Q: The target is a polymerase beta nucleotidyltransferase domain-containing protein from unclassified Ignavibacteria. How can a nanobody grip a surface of helices and strands where greasy side chains mingle with charged ones?

Target sequence: MNEIGKLKLKITKVLESREDLVFAYLFGSRVKDCIRFGSDLDLALYFKTDPDILEIGGLVTQLELTVDIKIDIIKLNELPIQNPVLAYNILSEGILLFCKDITLANNYKKETLVGYFDFQPMHEKFNKRFLERLTTNNFAR

Starting nanobody: QVQLQESGGGLVQPGGSLRLSCAASGTSYISFNMGWYRQAPGKERELVASIRNGFFIKYAESVEGRFTISRDNVKNTLYLQMNSLKPEDTAMYYCRDEFTDSWGQGTQVTVSS

A: It needs to cover the greasy parts without stranding polar groups away from water. The structures and binding effects here are model predictions, so experiments might disagree. Numbering runs sequentially along each chain, and every edit is to the nanobody.

Q: What does tryptophan in place of Phe56, in CDR2, do?

A: It is predicted to improve binding and gives the working design. The starting nanobody has no reliable placement, whereas Trp56 rests against target Leu91 and Ser92 and hydrogen-bonds to the Leu91 backbone. Its larger ring plausibly provides an anchor.

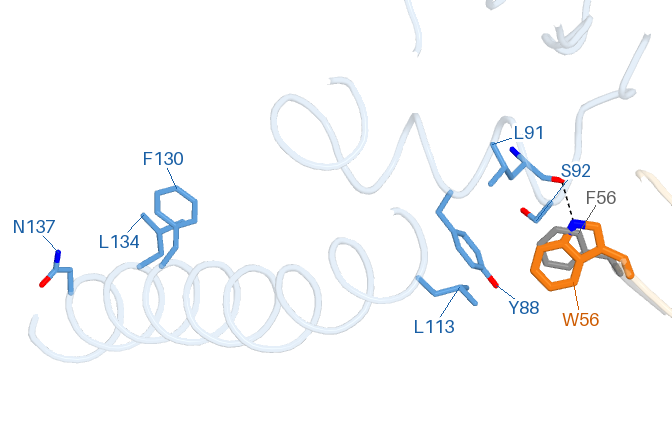
Tryptophan in place of Phe56 near target Tyr88, Leu91 and Ser92, with the old side chain gray, the new one orange and target residues blue. Each close-up shows one of several predicted models, with close polar atoms joined by dashes; the description keeps to bonds found in a majority of the models.

Q: What about histidine for Tyr29 and leucine for Phe32 in CDR1, with histidine for Thr100 in CDR3?

A: Predicted affinity is far lower, so the variant is dropped. Previously Tyr29 grazes target Leu97, Phe32 covers Leu96, Phe98, Cys99 and Ile102, and Thr100 meets Met1 and Leu9. Now the nanobody cannot be placed reliably, and no single edit can be blamed.

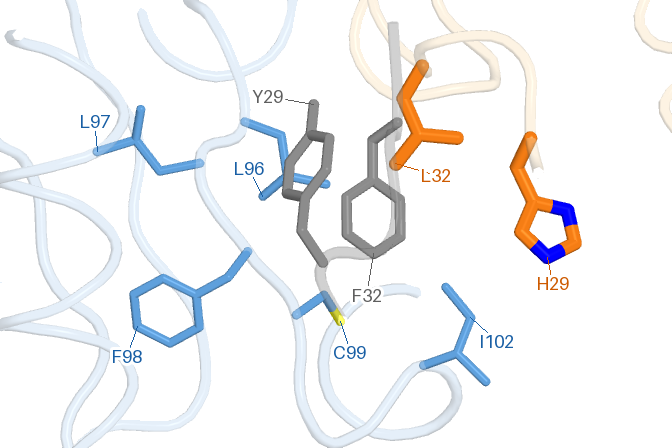
Leucine in place of Phe32 and histidine in place of Tyr29, with target Leu96, Leu97 and Phe98.

Q: And leucine in place of Phe32, glycine in place of Asn53 in CDR2, and methionine in place of Thr100?

A: This variant is far superior by the score and becomes the working design. Leu32 retains only target Leu96, and Gly53 gives up asparagine's backbone hydrogen bonds to target Leu91, Gly94 and Leu96. Met100 adds contact with target Gly5 and a backbone hydrogen bond to Asn2. The nanobody shifts, and its Asn33 now bonds to the target's Leu96 backbone. A better overall seating may outweigh the losses.

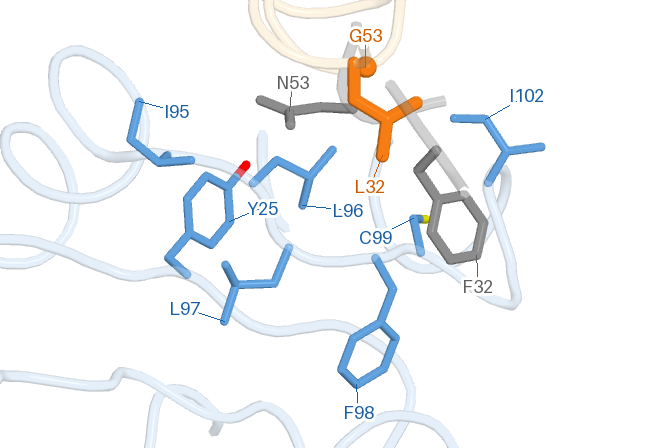
Glycine in place of Asn53 and leucine in place of Phe32, with target Tyr25, Ile95 and Leu96.

Q: Suppose phenylalanine replaces both Leu32 and Trp56, and threonine replaces Met100?

A: That is predicted to be strongly deleterious. Both phenylalanines keep their predecessors' partners, but Thr100 holds only target Met1, losing Gly5, Leu9 and the Asn2 bond. Shorter reach may contribute, though the effects cannot be separated.

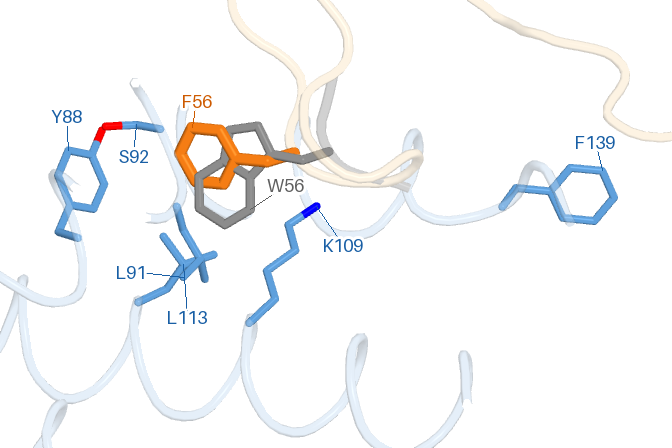
Phenylalanine in place of Trp56, with target Tyr88, Leu91 and Leu113.

Q: How does valine in place of Ile30, in CDR1, fare?

A: Predicted affinity is higher, and the edit is kept. Neither residue touches the target steadily, but nanobody Leu32 gains target Phe98 and nanobody Phe55 gains target Asn106. The effect may be indirect, through loop shape.

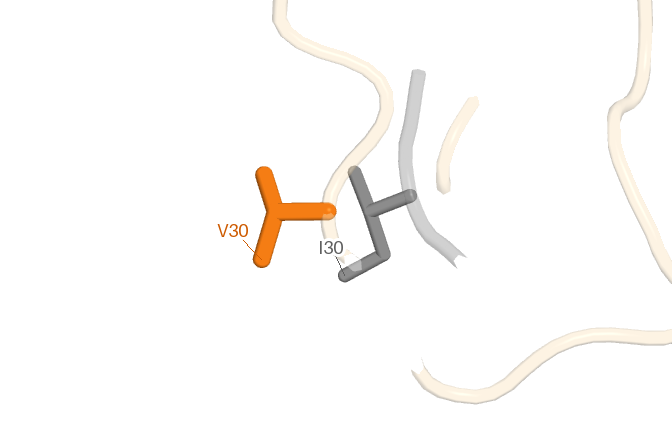
Valine in place of Ile30, with no target residue close enough to draw.

Q: Leucine in place of Ile57, in CDR2?

A: It is predicted to be neutral, so Ile57 stays. Isoleucine makes no lasting contact, and leucine merely brushes target Asn137.

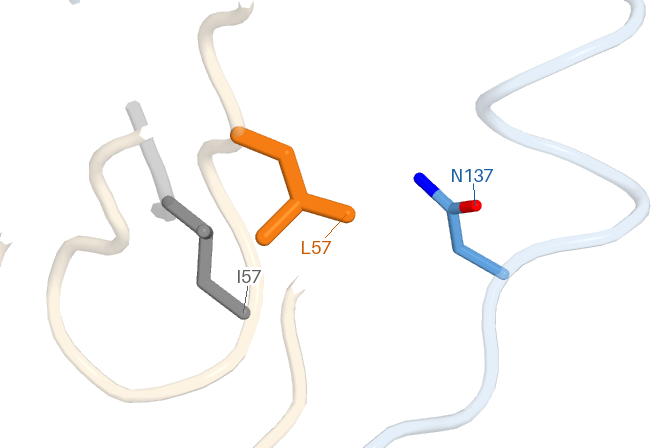
Leucine in place of Ile57, with target Asn137.

Q: What follows from valine for Leu32, methionine for Asn33 in CDR1, and isoleucine for Trp56?

A: Together they are predicted to impair binding severely. No dependable pose remains. Methionine lacks the amide suited to bonding with the target's Leu96 backbone, and the smaller residues may cover less around target Phe98 and Leu91.

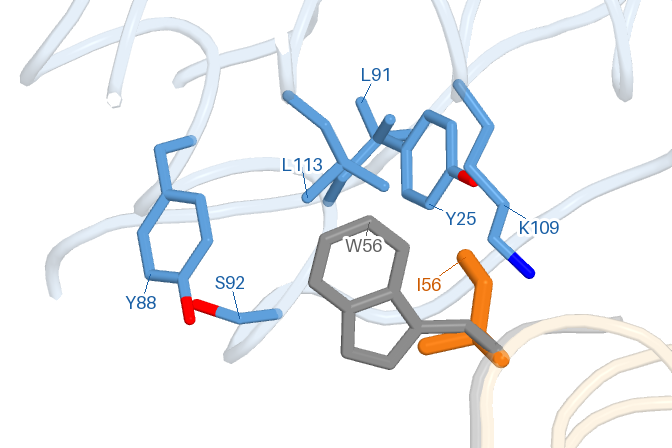
Isoleucine in place of Trp56, laid onto the earlier pose, with target Tyr88, Leu91 and Leu113.

Q: What if asparagine returns in place of Gly53?

A: The variant is far inferior by the score. Glycine only skims target Leu96 and Ile102, while asparagine hydrogen-bonds to Tyr25 and meets Lys109. But the pose shifts: nanobody Leu32 loses target Phe98, and nanobody Phe55 loses target Leu96 and Ala105. Glycine's small size or flexibility probably lets its neighbors settle.

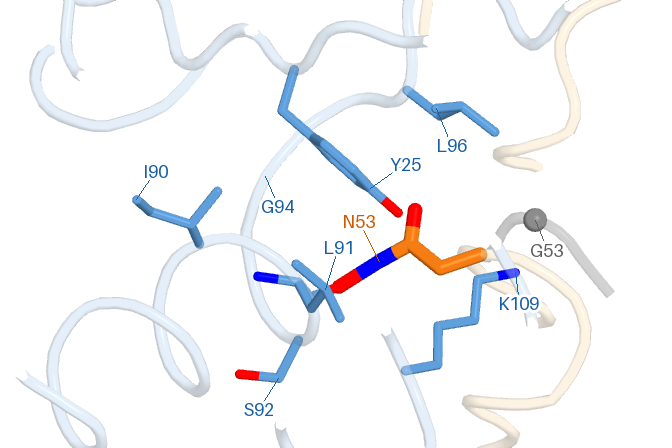
Asparagine in place of Gly53, with the old binder laid onto the new pose, near target Tyr25, Leu96 and Lys109.

Q: Consider glutamine for Leu32, leucine for Gly53, and leucine for Phe99 in CDR3.

A: Predicted affinity is much lower. Leu53 reaches target Leu96, Cys99 and Ile102, but the pose moves and Gln32 loses target Phe98. Leu99 keeps target Lys8 and Ile95 while losing Leu9, Leu97 and the backbone bond to Lys8. Crowding at 53 and thinner nonpolar coverage could both matter.

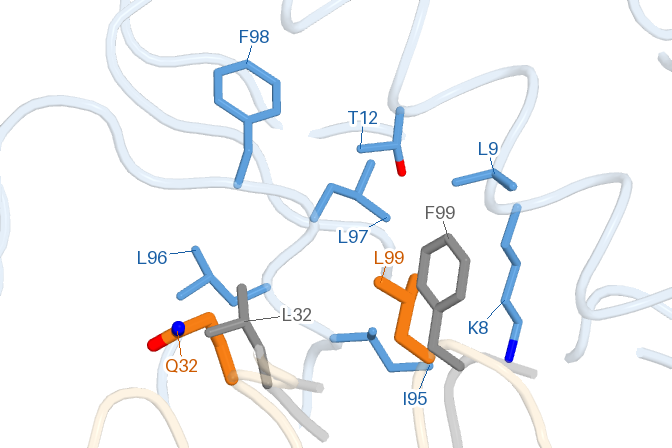
Leucine in place of Phe99 and glutamine in place of Leu32, with target Lys8, Leu9, Ile95 and Phe98.

Q: And valine for both Leu32 and Phe99, with tyrosine for Phe55 in CDR2?

A: The combination is predicted to be highly deleterious. Its placement becomes uncertain. In the working design Phe55 lies against target Leu96, Ile102, Ala105 and Asn106, where an added hydroxyl might fit poorly. The valines also offer less nonpolar surface.

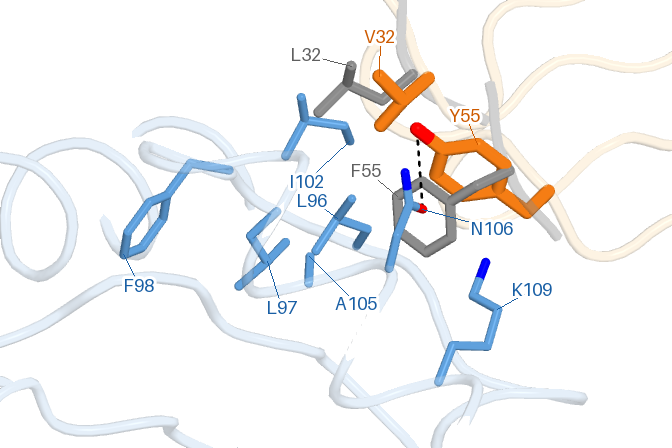
Tyrosine in place of Phe55 and valine in place of Leu32, with target Leu96, Phe98, Ile102 and Ala105.

Q: What does tyrosine in place of Trp56 do alone?

A: It is predicted to impair binding greatly. Tryptophan spans target Tyr88, Leu91, Ser92, Lys109 and Leu113, while tyrosine keeps only Ser92. A narrower ring with a polar tip apparently suits this patch poorly.

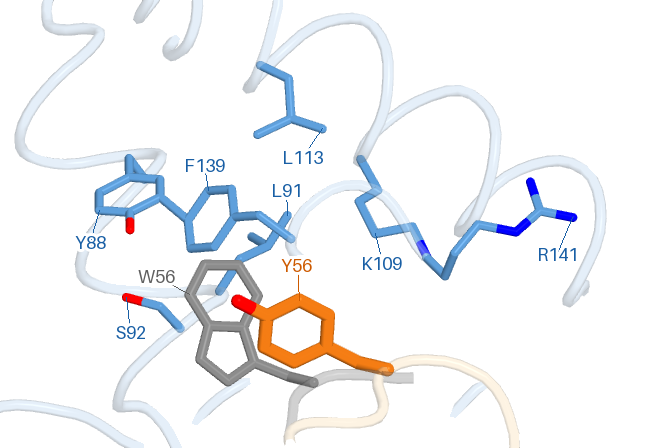
Tyrosine in place of Trp56, with target Tyr88, Leu91 and Ser92.

Q: Phenylalanine in place of Trp56?

A: It is inferior by the score, though less drastically. It keeps tryptophan's partners, but the nanobody shifts, its Leu32 leaving target Phe98 and its Phe55 leaving target Leu96 and Ile102. The smaller ring may reach the patch only at its neighbors' expense.

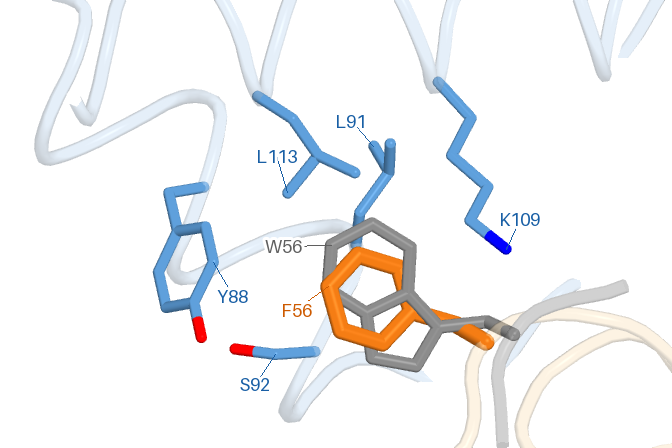
Phenylalanine in place of Trp56, with target Leu91, Lys109 and Leu113.

Q: Methionine in place of Trp56?

A: Predicted affinity is far lower. Of tryptophan's partners, only target Tyr88 and Ser92 remain, and nanobody Arg52 loses its bond to the target's Gly94 backbone. A flexible chain seems a poor substitute for a broad, rigid ring, so Trp56 stays.

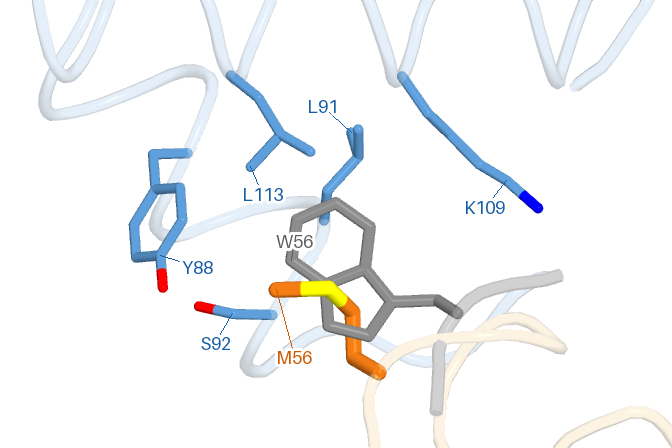
Methionine in place of Trp56, with target Tyr88, Ser92 and Leu113.

Q: How about threonine for Ser28 and glutamine for Ser31 in CDR1, with glutamate for Lys58 in CDR2?

A: The set is predicted to be beneficial and enters the working design. Positions 28 and 31 make no steady contact before or after. Lysine's salt bridge to target Glu93 disappears, and glutamate just grazes Ser92. These contacts do not explain the gain.

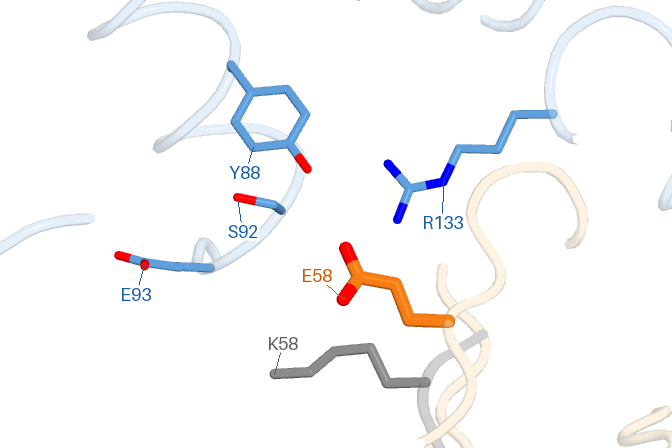
Glutamate in place of Lys58, with target Ser92, Glu93 and Arg133.

Q: Methionine for Asn33, threonine for Trp56 and glutamine for Phe99?

A: This variant is much inferior by the score. It has no trustworthy pose. The amide beside target Leu96 is gone, as are the rings against target Leu91 and Leu97, and any of these losses could be responsible.

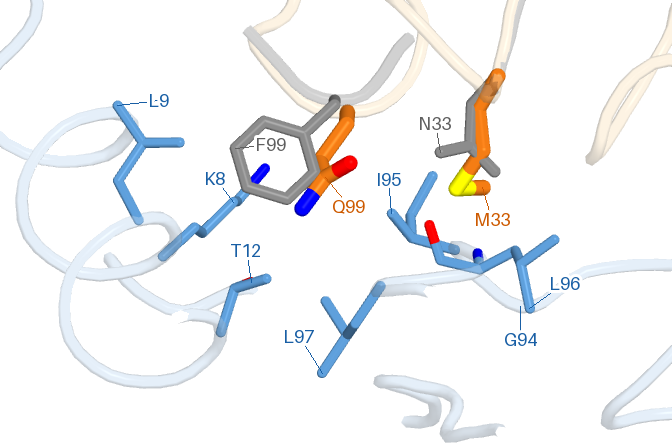
Glutamine in place of Phe99 and methionine in place of Asn33, laid onto the earlier pose, with target Leu9, Ile95, Leu96 and Leu97.

Q: Tyrosine in place of Leu32?

A: Predicted affinity is about unchanged, so leucine stays. Tyrosine keeps target Leu96 and Phe98 and adds Leu97, suggesting room for a ring but little reward.

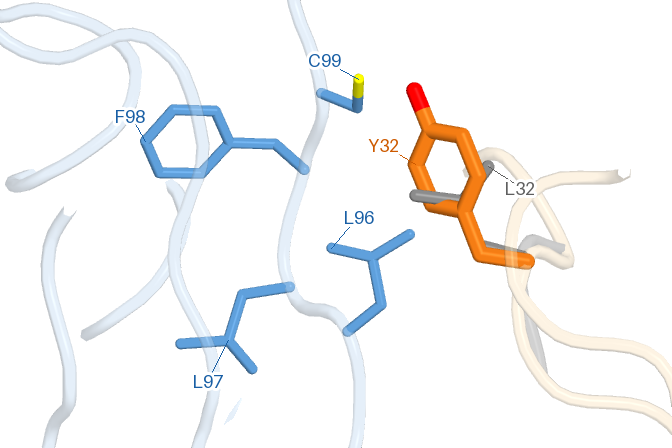
Tyrosine in place of Leu32, with target Leu96, Leu97 and Phe98.

Q: Which design comes out best overall?

A: The one carrying Thr28, Val30, Gln31, Leu32, Gly53, Trp56, Glu58 and Met100. It is far superior to the start by the score, with a confidently modelled interface.

Final nanobody: QVQLQESGGGLVQPGGSLRLSCAASGTTYVQLNMGWYRQAPGKERELVASIRGGFWIEYAESVEGRFTISRDNVKNTLYLQMNSLKPEDTAMYYCRDEFMDSWGQGTQVTVSS

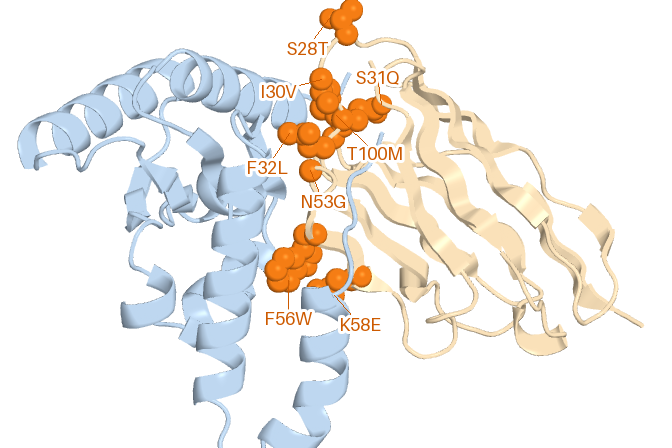
The final complex, with the target pale blue, the nanobody pale orange and side chains that differ from the start as orange spheres.

Q: What does this target want from a binder?

A: The predictions most clearly favor tryptophan at nanobody position 56, against the target's helical patch around Tyr88, Leu91 and Leu113, and glycine at 53. Leucine or tyrosine suits position 32, over target Leu96 and Phe98. Nanobody Asn33 and Arg52 supply hydrogen bonds to the target backbone. Nanobody Phe55 covers target Leu96, Ala105 and Lys109, Phe99 covers target Lys8, Leu9, Ile95 and Leu97, and Met100 meets target Asn2 and Gly5. None of these five is tested singly, so their requirements are less certain.

The predictions argue against smaller side chains at 56, asparagine at 53, and any new contact that pulls neighboring residues off the target's nonpolar surface.